# Mutating a minibinder against a TusA family sulfurtransferase

The binder covers a mostly helical surface of its target, a sulfurtransferase TusA family protein from Alphaproteobacteria, where hydrophobic side chains lie among charged and polar ones. It is a 64-residue minibinder that meets this surface with its second and third helices.

Target sequence: MHSTTPRQDSTVPDFHLDITDQVCPLTFVRTKLVIERMAPGQVVEVRLKGAEPLENVPRSVKEFGHSVLSLEAEGPSNGPNDIHILLIRKEKA

Starting binder: NSARYRYLLRQFDELVEILERRRDERSRRLLRMLRRAYDWFLRNGASDEQLEEIVRIFRELVAR

All structures and outcomes here are computed, with no experimental confirmation. Each trial mutates the baseline, the best design so far, and is compared with it. Residues belong to the binder unless marked as the target's.

1. Leu30Ile/Phe41Leu/Gln50His changes two helix 2 residues and one in helix 3, which touch target Phe64, Pro25 and Leu26, respectively. The predicted verdict is strongly detrimental. The binder can no longer be placed with confidence, and no single mutation can be blamed.

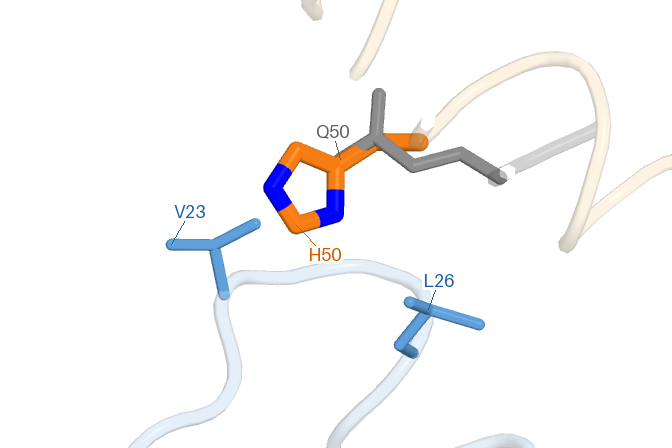
Gln50His near target Val23 and Leu26, with the old side chain gray, the new one orange and target residues blue. Throughout, dashed lines are the polar contacts of just the one model drawn; the text counts only contacts that most of the models share.

2. Trp40Tyr replaces a helix 2 ring lying against target Cys24, Pro25 and Glu52. The variant is a keeper, predicted to bind far better, and becomes the baseline. Tyrosine contacts target Cys24, Pro25 and Phe28 and hydrogen-bonds to target Asn56. A smaller ring with a polar tip probably fits this partly polar site better.

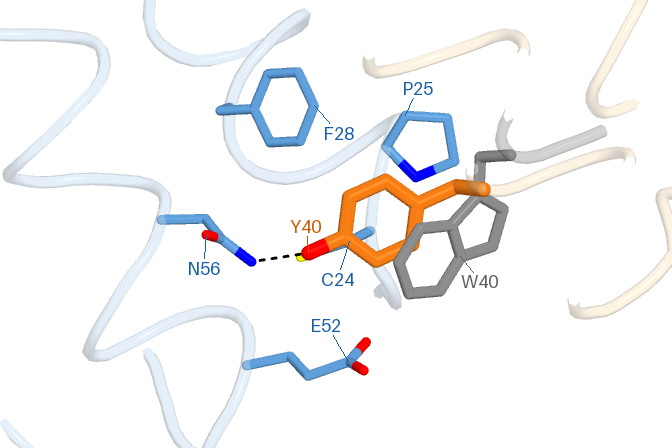
Trp40Tyr with target Cys24, Pro25, Phe28, Glu52 and Asn56.

3. Leu30Arg/Tyr40Phe/Glu60Arg alters the leucine on target Phe64, the new tyrosine, and a helix 3 glutamate paired with target Arg37. It yields a much looser predicted binder. Arg30 pairs with target Glu36, but Phe40 lacks the hydrogen-bonding hydroxyl and Arg60 has no lasting contact. Either loss could contribute.

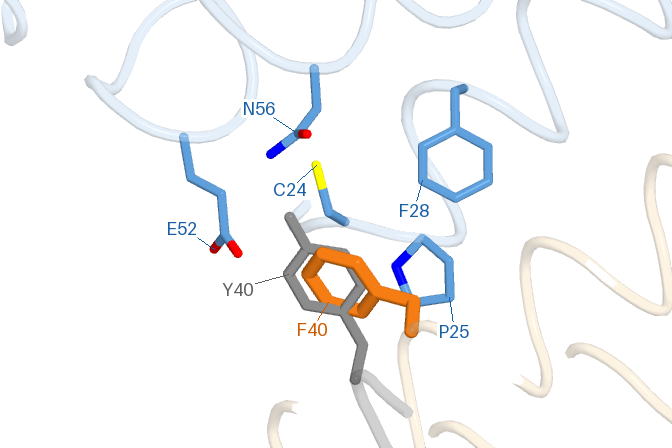
Tyr40Phe with target Pro25, Phe28 and Asn56.

4. Ala46Arg changes a loop residue between helices 2 and 3 that has no stable hold on the target. The computed verdict is beneficial, and the mutation is carried forward. Arginine makes no lasting contact either, but Asn44 gains hydrogen bonds to the target's Glu52 and Cys24 backbone, suggesting an indirect effect.

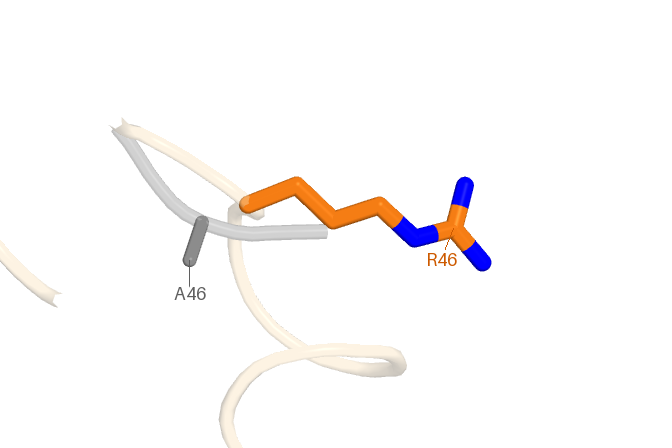
Ala46Arg, with no target residue close enough to draw.

5. Ala37Gly removes a helix 2 methyl group resting on target Pro25 and Phe28. The variant is dropped, with far worse predicted binding. No reliable arrangement emerges. In this baseline, lost packing or glycine's flexibility may unsettle the helix.

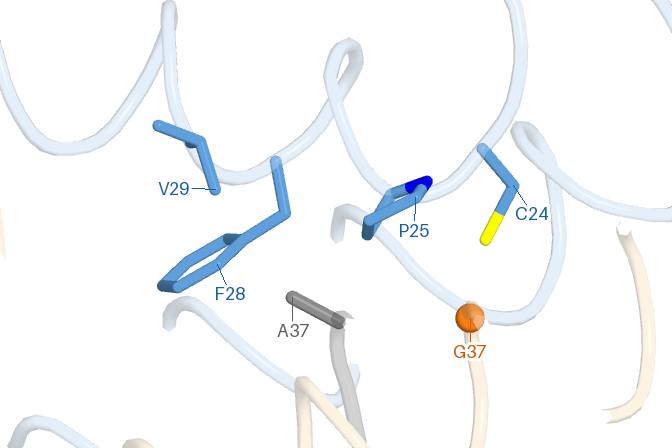
Ala37Gly with target Pro25, Phe28 and Val29.

6. Arg36Glu reverses a helix 2 charge that pairs with target Glu63 but sits near target Arg59. It yields a predicted equivalent of the baseline and is not kept. The glutamate bonds with target Lys32 and Ser60 while lying near target Glu63, apparently exchanging one mix of attraction and repulsion for another.

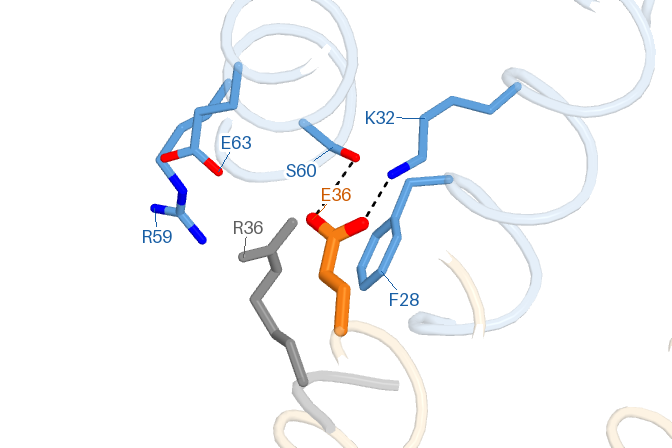
Arg36Glu with target Lys32, Arg59, Ser60 and Glu63.

7. Glu60Arg, now alone, changes the residue that touches target Leu33 and pairs with target Arg37. The prediction is strongly detrimental. The leucine contact survives but the salt bridge goes, so a positive charge probably suits this basic neighborhood poorly.

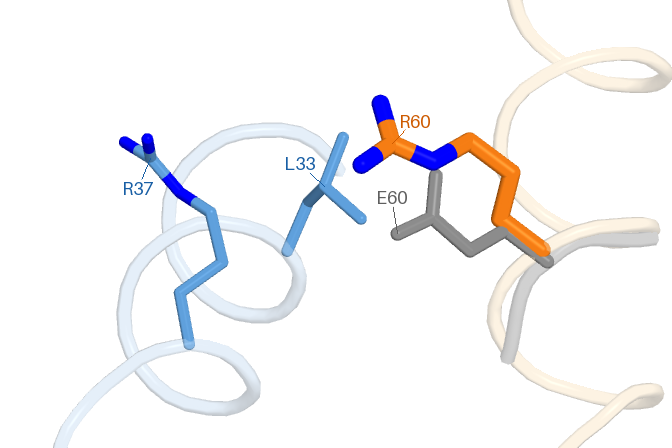
Glu60Arg with target Leu33 and Arg37.

8. Tyr40Ser/Phe41Met/Asn44Gln/Arg64Tyr changes three helix 2 residues gathered around target Cys24 and Pro25, plus the terminal residue on target Glu36. The variant is dropped, as it is expected to bind worse. Ser40 bonds to the target's Cys24 backbone but gives up target Phe28, Glu52 and Asn56. Losing the ring is a plausible cause, though it is not isolated.

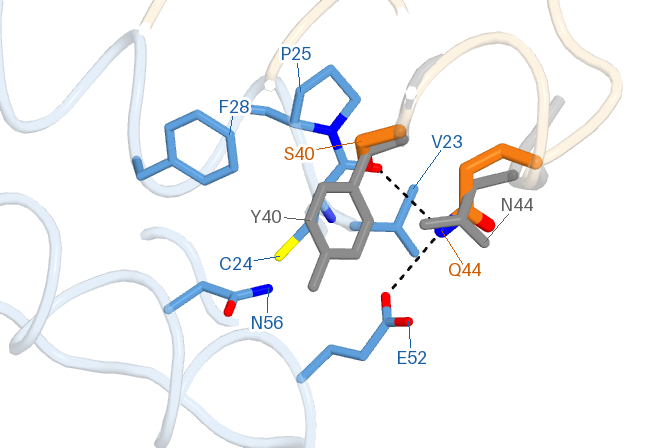
Tyr40Ser/Asn44Gln with target Cys24, Pro25, Phe28 and Glu52.

9. Ile57Glu puts a charge where helix 3 meets target Val29, Arg30 and Leu33. It yields a far looser binder in the prediction. The complex has no dependable geometry, perhaps because burying a carboxylate against hydrophobic side chains is costly.

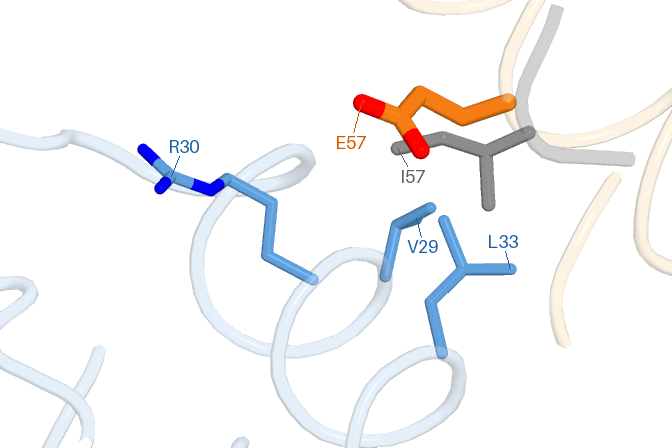
Ile57Glu with target Val29, Arg30 and Leu33.

10. Ile57Leu offers the same target residues an isomer. The computed verdict is strongly detrimental. Leucine keeps those contacts, so they do not explain the result. Asn44 loses its hydrogen bonds as Arg46 reaches target Cys24, hinting that side-chain shape here affects how the binder sits.

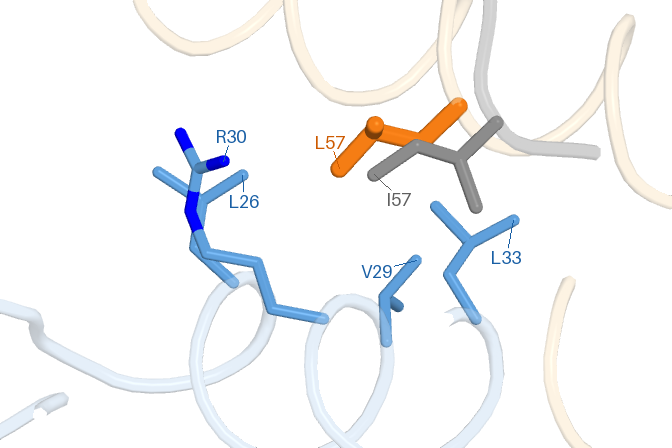
Ile57Leu with target Leu26, Val29, Arg30 and Leu33.

11. Met33Ile/Ala37Gly/Ile54Leu changes a helix 2 methionine on target Phe28, Lys32 and Phe64, and two residues that touch target Pro25. The variant is dropped, with much weaker predicted binding. Its placement is uncertain. Gly37 did similar damage alone, so little can be said of the other mutations.

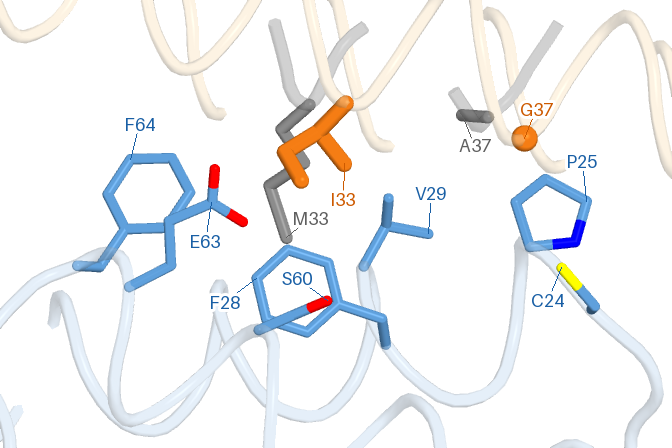
Met33Ile/Ala37Gly with target Pro25, Phe28, Val29 and Phe64.

12. Arg59Lys changes a helix 3 residue with no persistent target contact. It yields a binder predicted to match the baseline, which stays. Lysine likewise finds no partner and preserves the charge, which probably explains the indifference.

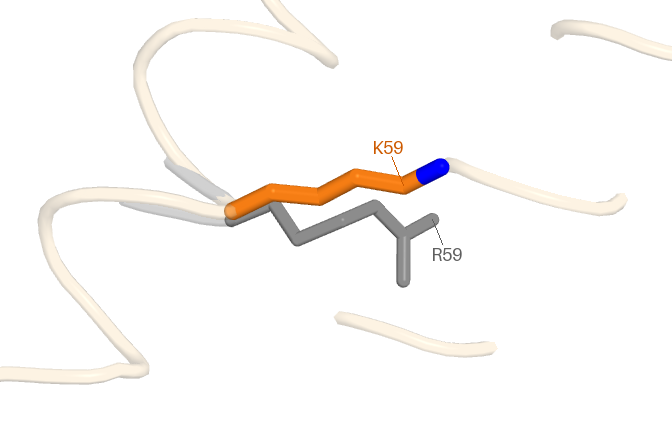
Arg59Lys, with no target residue near enough to show.

13. Arg29Leu/Met33Trp/Phe41Tyr/Ile57Gly changes two helix 2 residues on target Phe64, the ring on target Pro25, and the isoleucine on target Val29, Arg30 and Leu33. The modelled verdict is strongly detrimental. Trp33 makes broad contact, but the binder shifts, Gly57 only grazes target Val29, and Tyr40 leaves target Pro25, Phe28 and Asn56. Adding bulk to one helix while stripping the other may tip the binder.

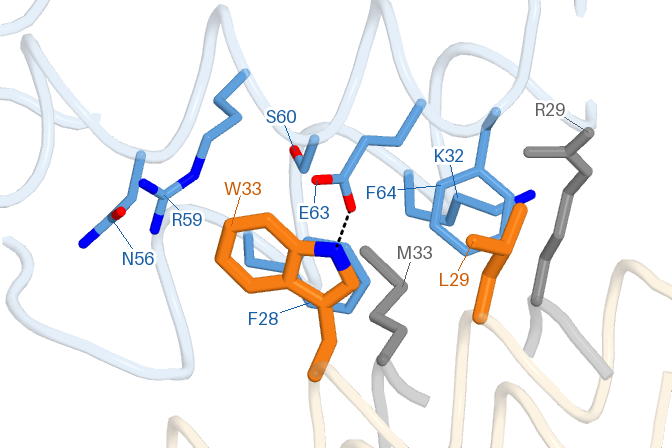
Arg29Leu/Met33Trp with target Phe28, Glu63 and Phe64.

14. Met33Ile/Arg36Glu/Leu61Gln/Arg64Gln changes the methionine on target Phe28, Lys32 and Phe64, the arginine paired with target Glu63, and two C-terminal residues touching target Glu36. The variant is a keeper, predicted to bind better, and becomes the baseline. Ile33 lies against target Val29, Lys32 and Phe64, while binder Glu36 bonds with target Lys32 and Ser60. Gln61 retains only target Leu33, Gln64 disengages, and Arg29 replaces Arg26 as the partner of target Glu36. Arg36Glu alone was neutral, so the gain presumably comes from the others or from the combination.

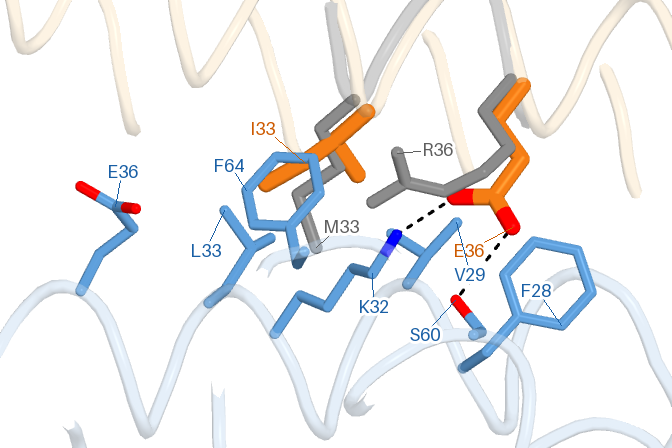
Met33Ile/Arg36Glu with target Val29, Lys32, Ser60 and Phe64, the old binder laid onto the new pose.

15. Phe41Tyr adds a hydroxyl to the ring on target Pro25. It yields about the same predicted binding and is not kept. Tyr41 loses that contact while Tyr40 regains its hydrogen bond to target Asn56. The changes may offset each other, or both may be minor.

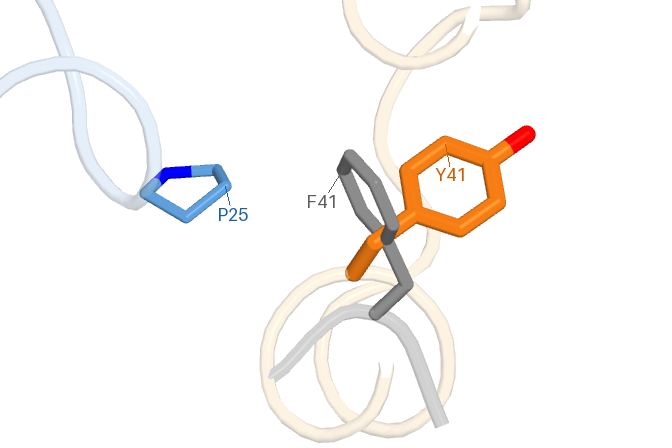
Phe41Tyr with target Pro25.

16. Ala37Gly/Phe41Ala/Gln50Thr shrinks two residues on target Pro25 and a glutamine that touches target Leu26 and bonds to the target backbone at Val23 and Cys24. The predicted verdict is beneficial, and all three join the baseline. Ala41 and Thr50 still contact target Pro25 and Leu26, Tyr40 bonds to target Asn56, and Arg46 reaches the target's Cys24 backbone. Smaller side chains may together let this end settle differently. Gly37, harmful earlier, is tolerated in this new setting.

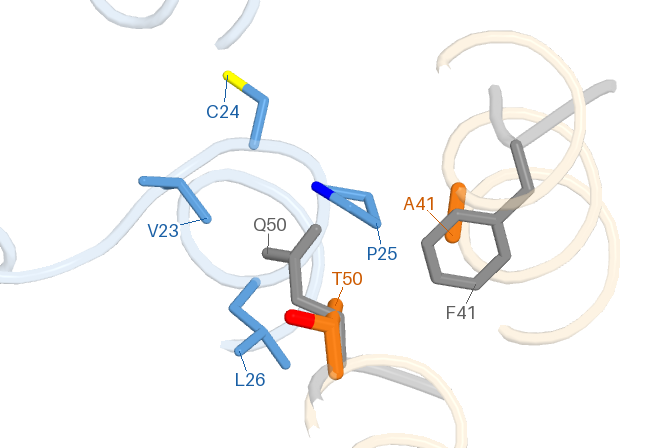
Phe41Ala/Gln50Thr with target Val23, Cys24, Pro25 and Leu26.

17. Gln61Met makes a helix 3 contact with target Leu33 more hydrophobic. The variant shows no predicted gain or loss, and Gln61 stays. Methionine touches the same leucine, suggesting that extra hydrophobicity adds little here.

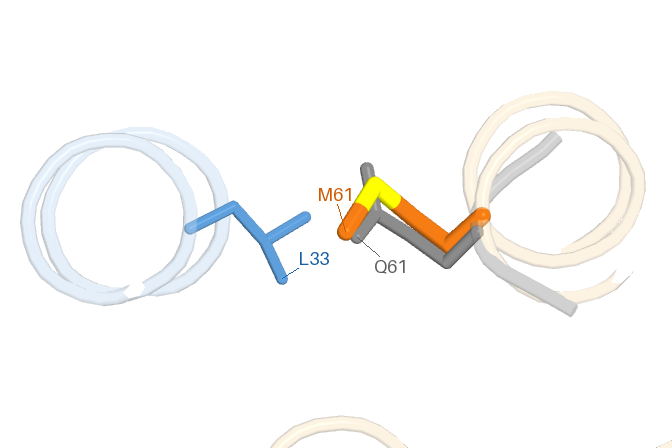
Gln61Met with target Leu33.

18. Gln61Glu places a charge at that same contact with target Leu33. It yields a computed equivalent of the baseline and is set aside. Glutamate adds a salt bridge to target Arg37, whose value may be offset by the cost of shedding water.

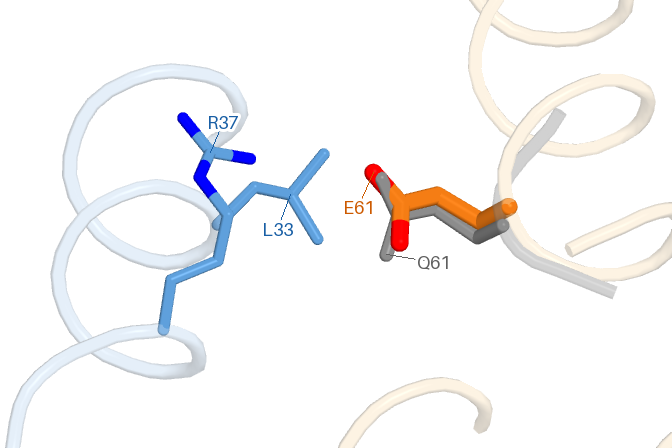
Gln61Glu with target Leu33 and Arg37.

19. Ile33His/Arg46His/Gln61Ile changes the isoleucine on target Val29, Lys32 and Phe64, the arginine now bonded to target Cys24 and Glu52, and the glutamine on target Leu33. The predicted verdict is strongly detrimental. No trustworthy complex results. Since position 61 has been tolerant, the histidines are likelier causes, though neither is tested alone.

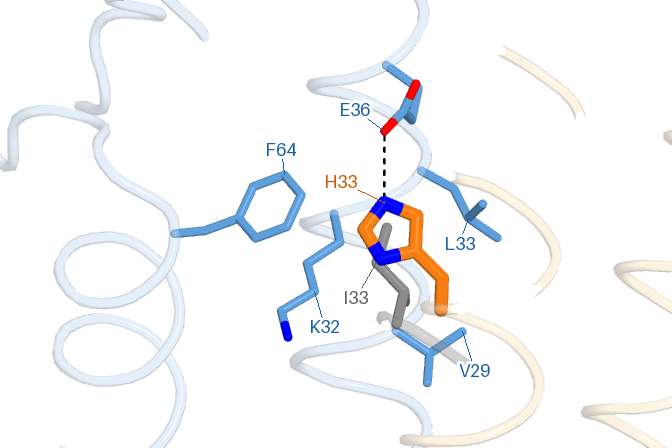
Ile33His with target Val29, Lys32 and Phe64.

The best design overall comes from trial 16 and carries Met33Ile/Arg36Glu/Ala37Gly/Trp40Tyr/Phe41Ala/Ala46Arg/Gln50Thr/Leu61Gln/Arg64Gln. It is predicted to bind far better than the start, with a confidently modelled interface.

Final binder: NSARYRYLLRQFDELVEILERRRDERSRRLLRILREGYDYALRNGRSDETLEEIVRIFREQVAQ

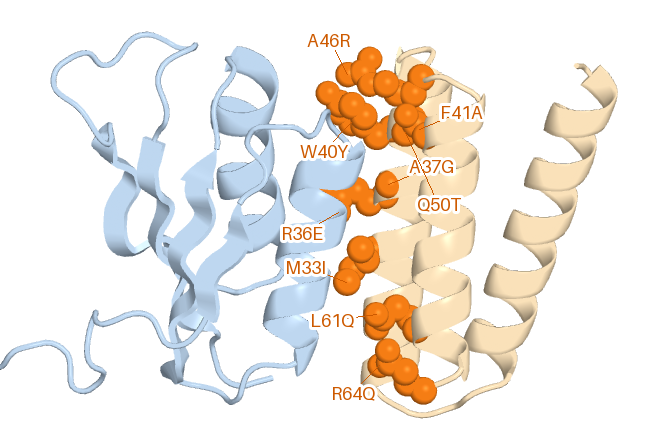
The final complex, with the target pale blue, the binder pale orange and side chains that differ from the start as orange spheres.

The predictions favor a binder that covers the target's hydrophobic residues and pairs with the charges around them. Tyrosine at 40 gives the clearest single gain, with its ring on target Pro25 and Phe28 and its hydroxyl toward target Glu52 and Asn56. Arginine at 46 also helps. Position 33 suits a medium-sized hydrophobic side chain, and small residues at 37, 41 and 50 are favored as a group. Phe58 covers target Val29 and Leu33, while binder Arg29, Glu36, Arg46 and Glu53 pair with target Glu36, Lys32, Glu52 and Arg30, respectively.

The predictions also favor keeping Ile57 and Glu60, although neither is among the final design's steady contacts. They disfavor even leucine at 57, arginine at 60, and glycine at 37 on its own in the earlier baseline. Position 61 accepts glutamine, methionine or glutamate about equally, so an added salt bridge there does not improve predicted binding.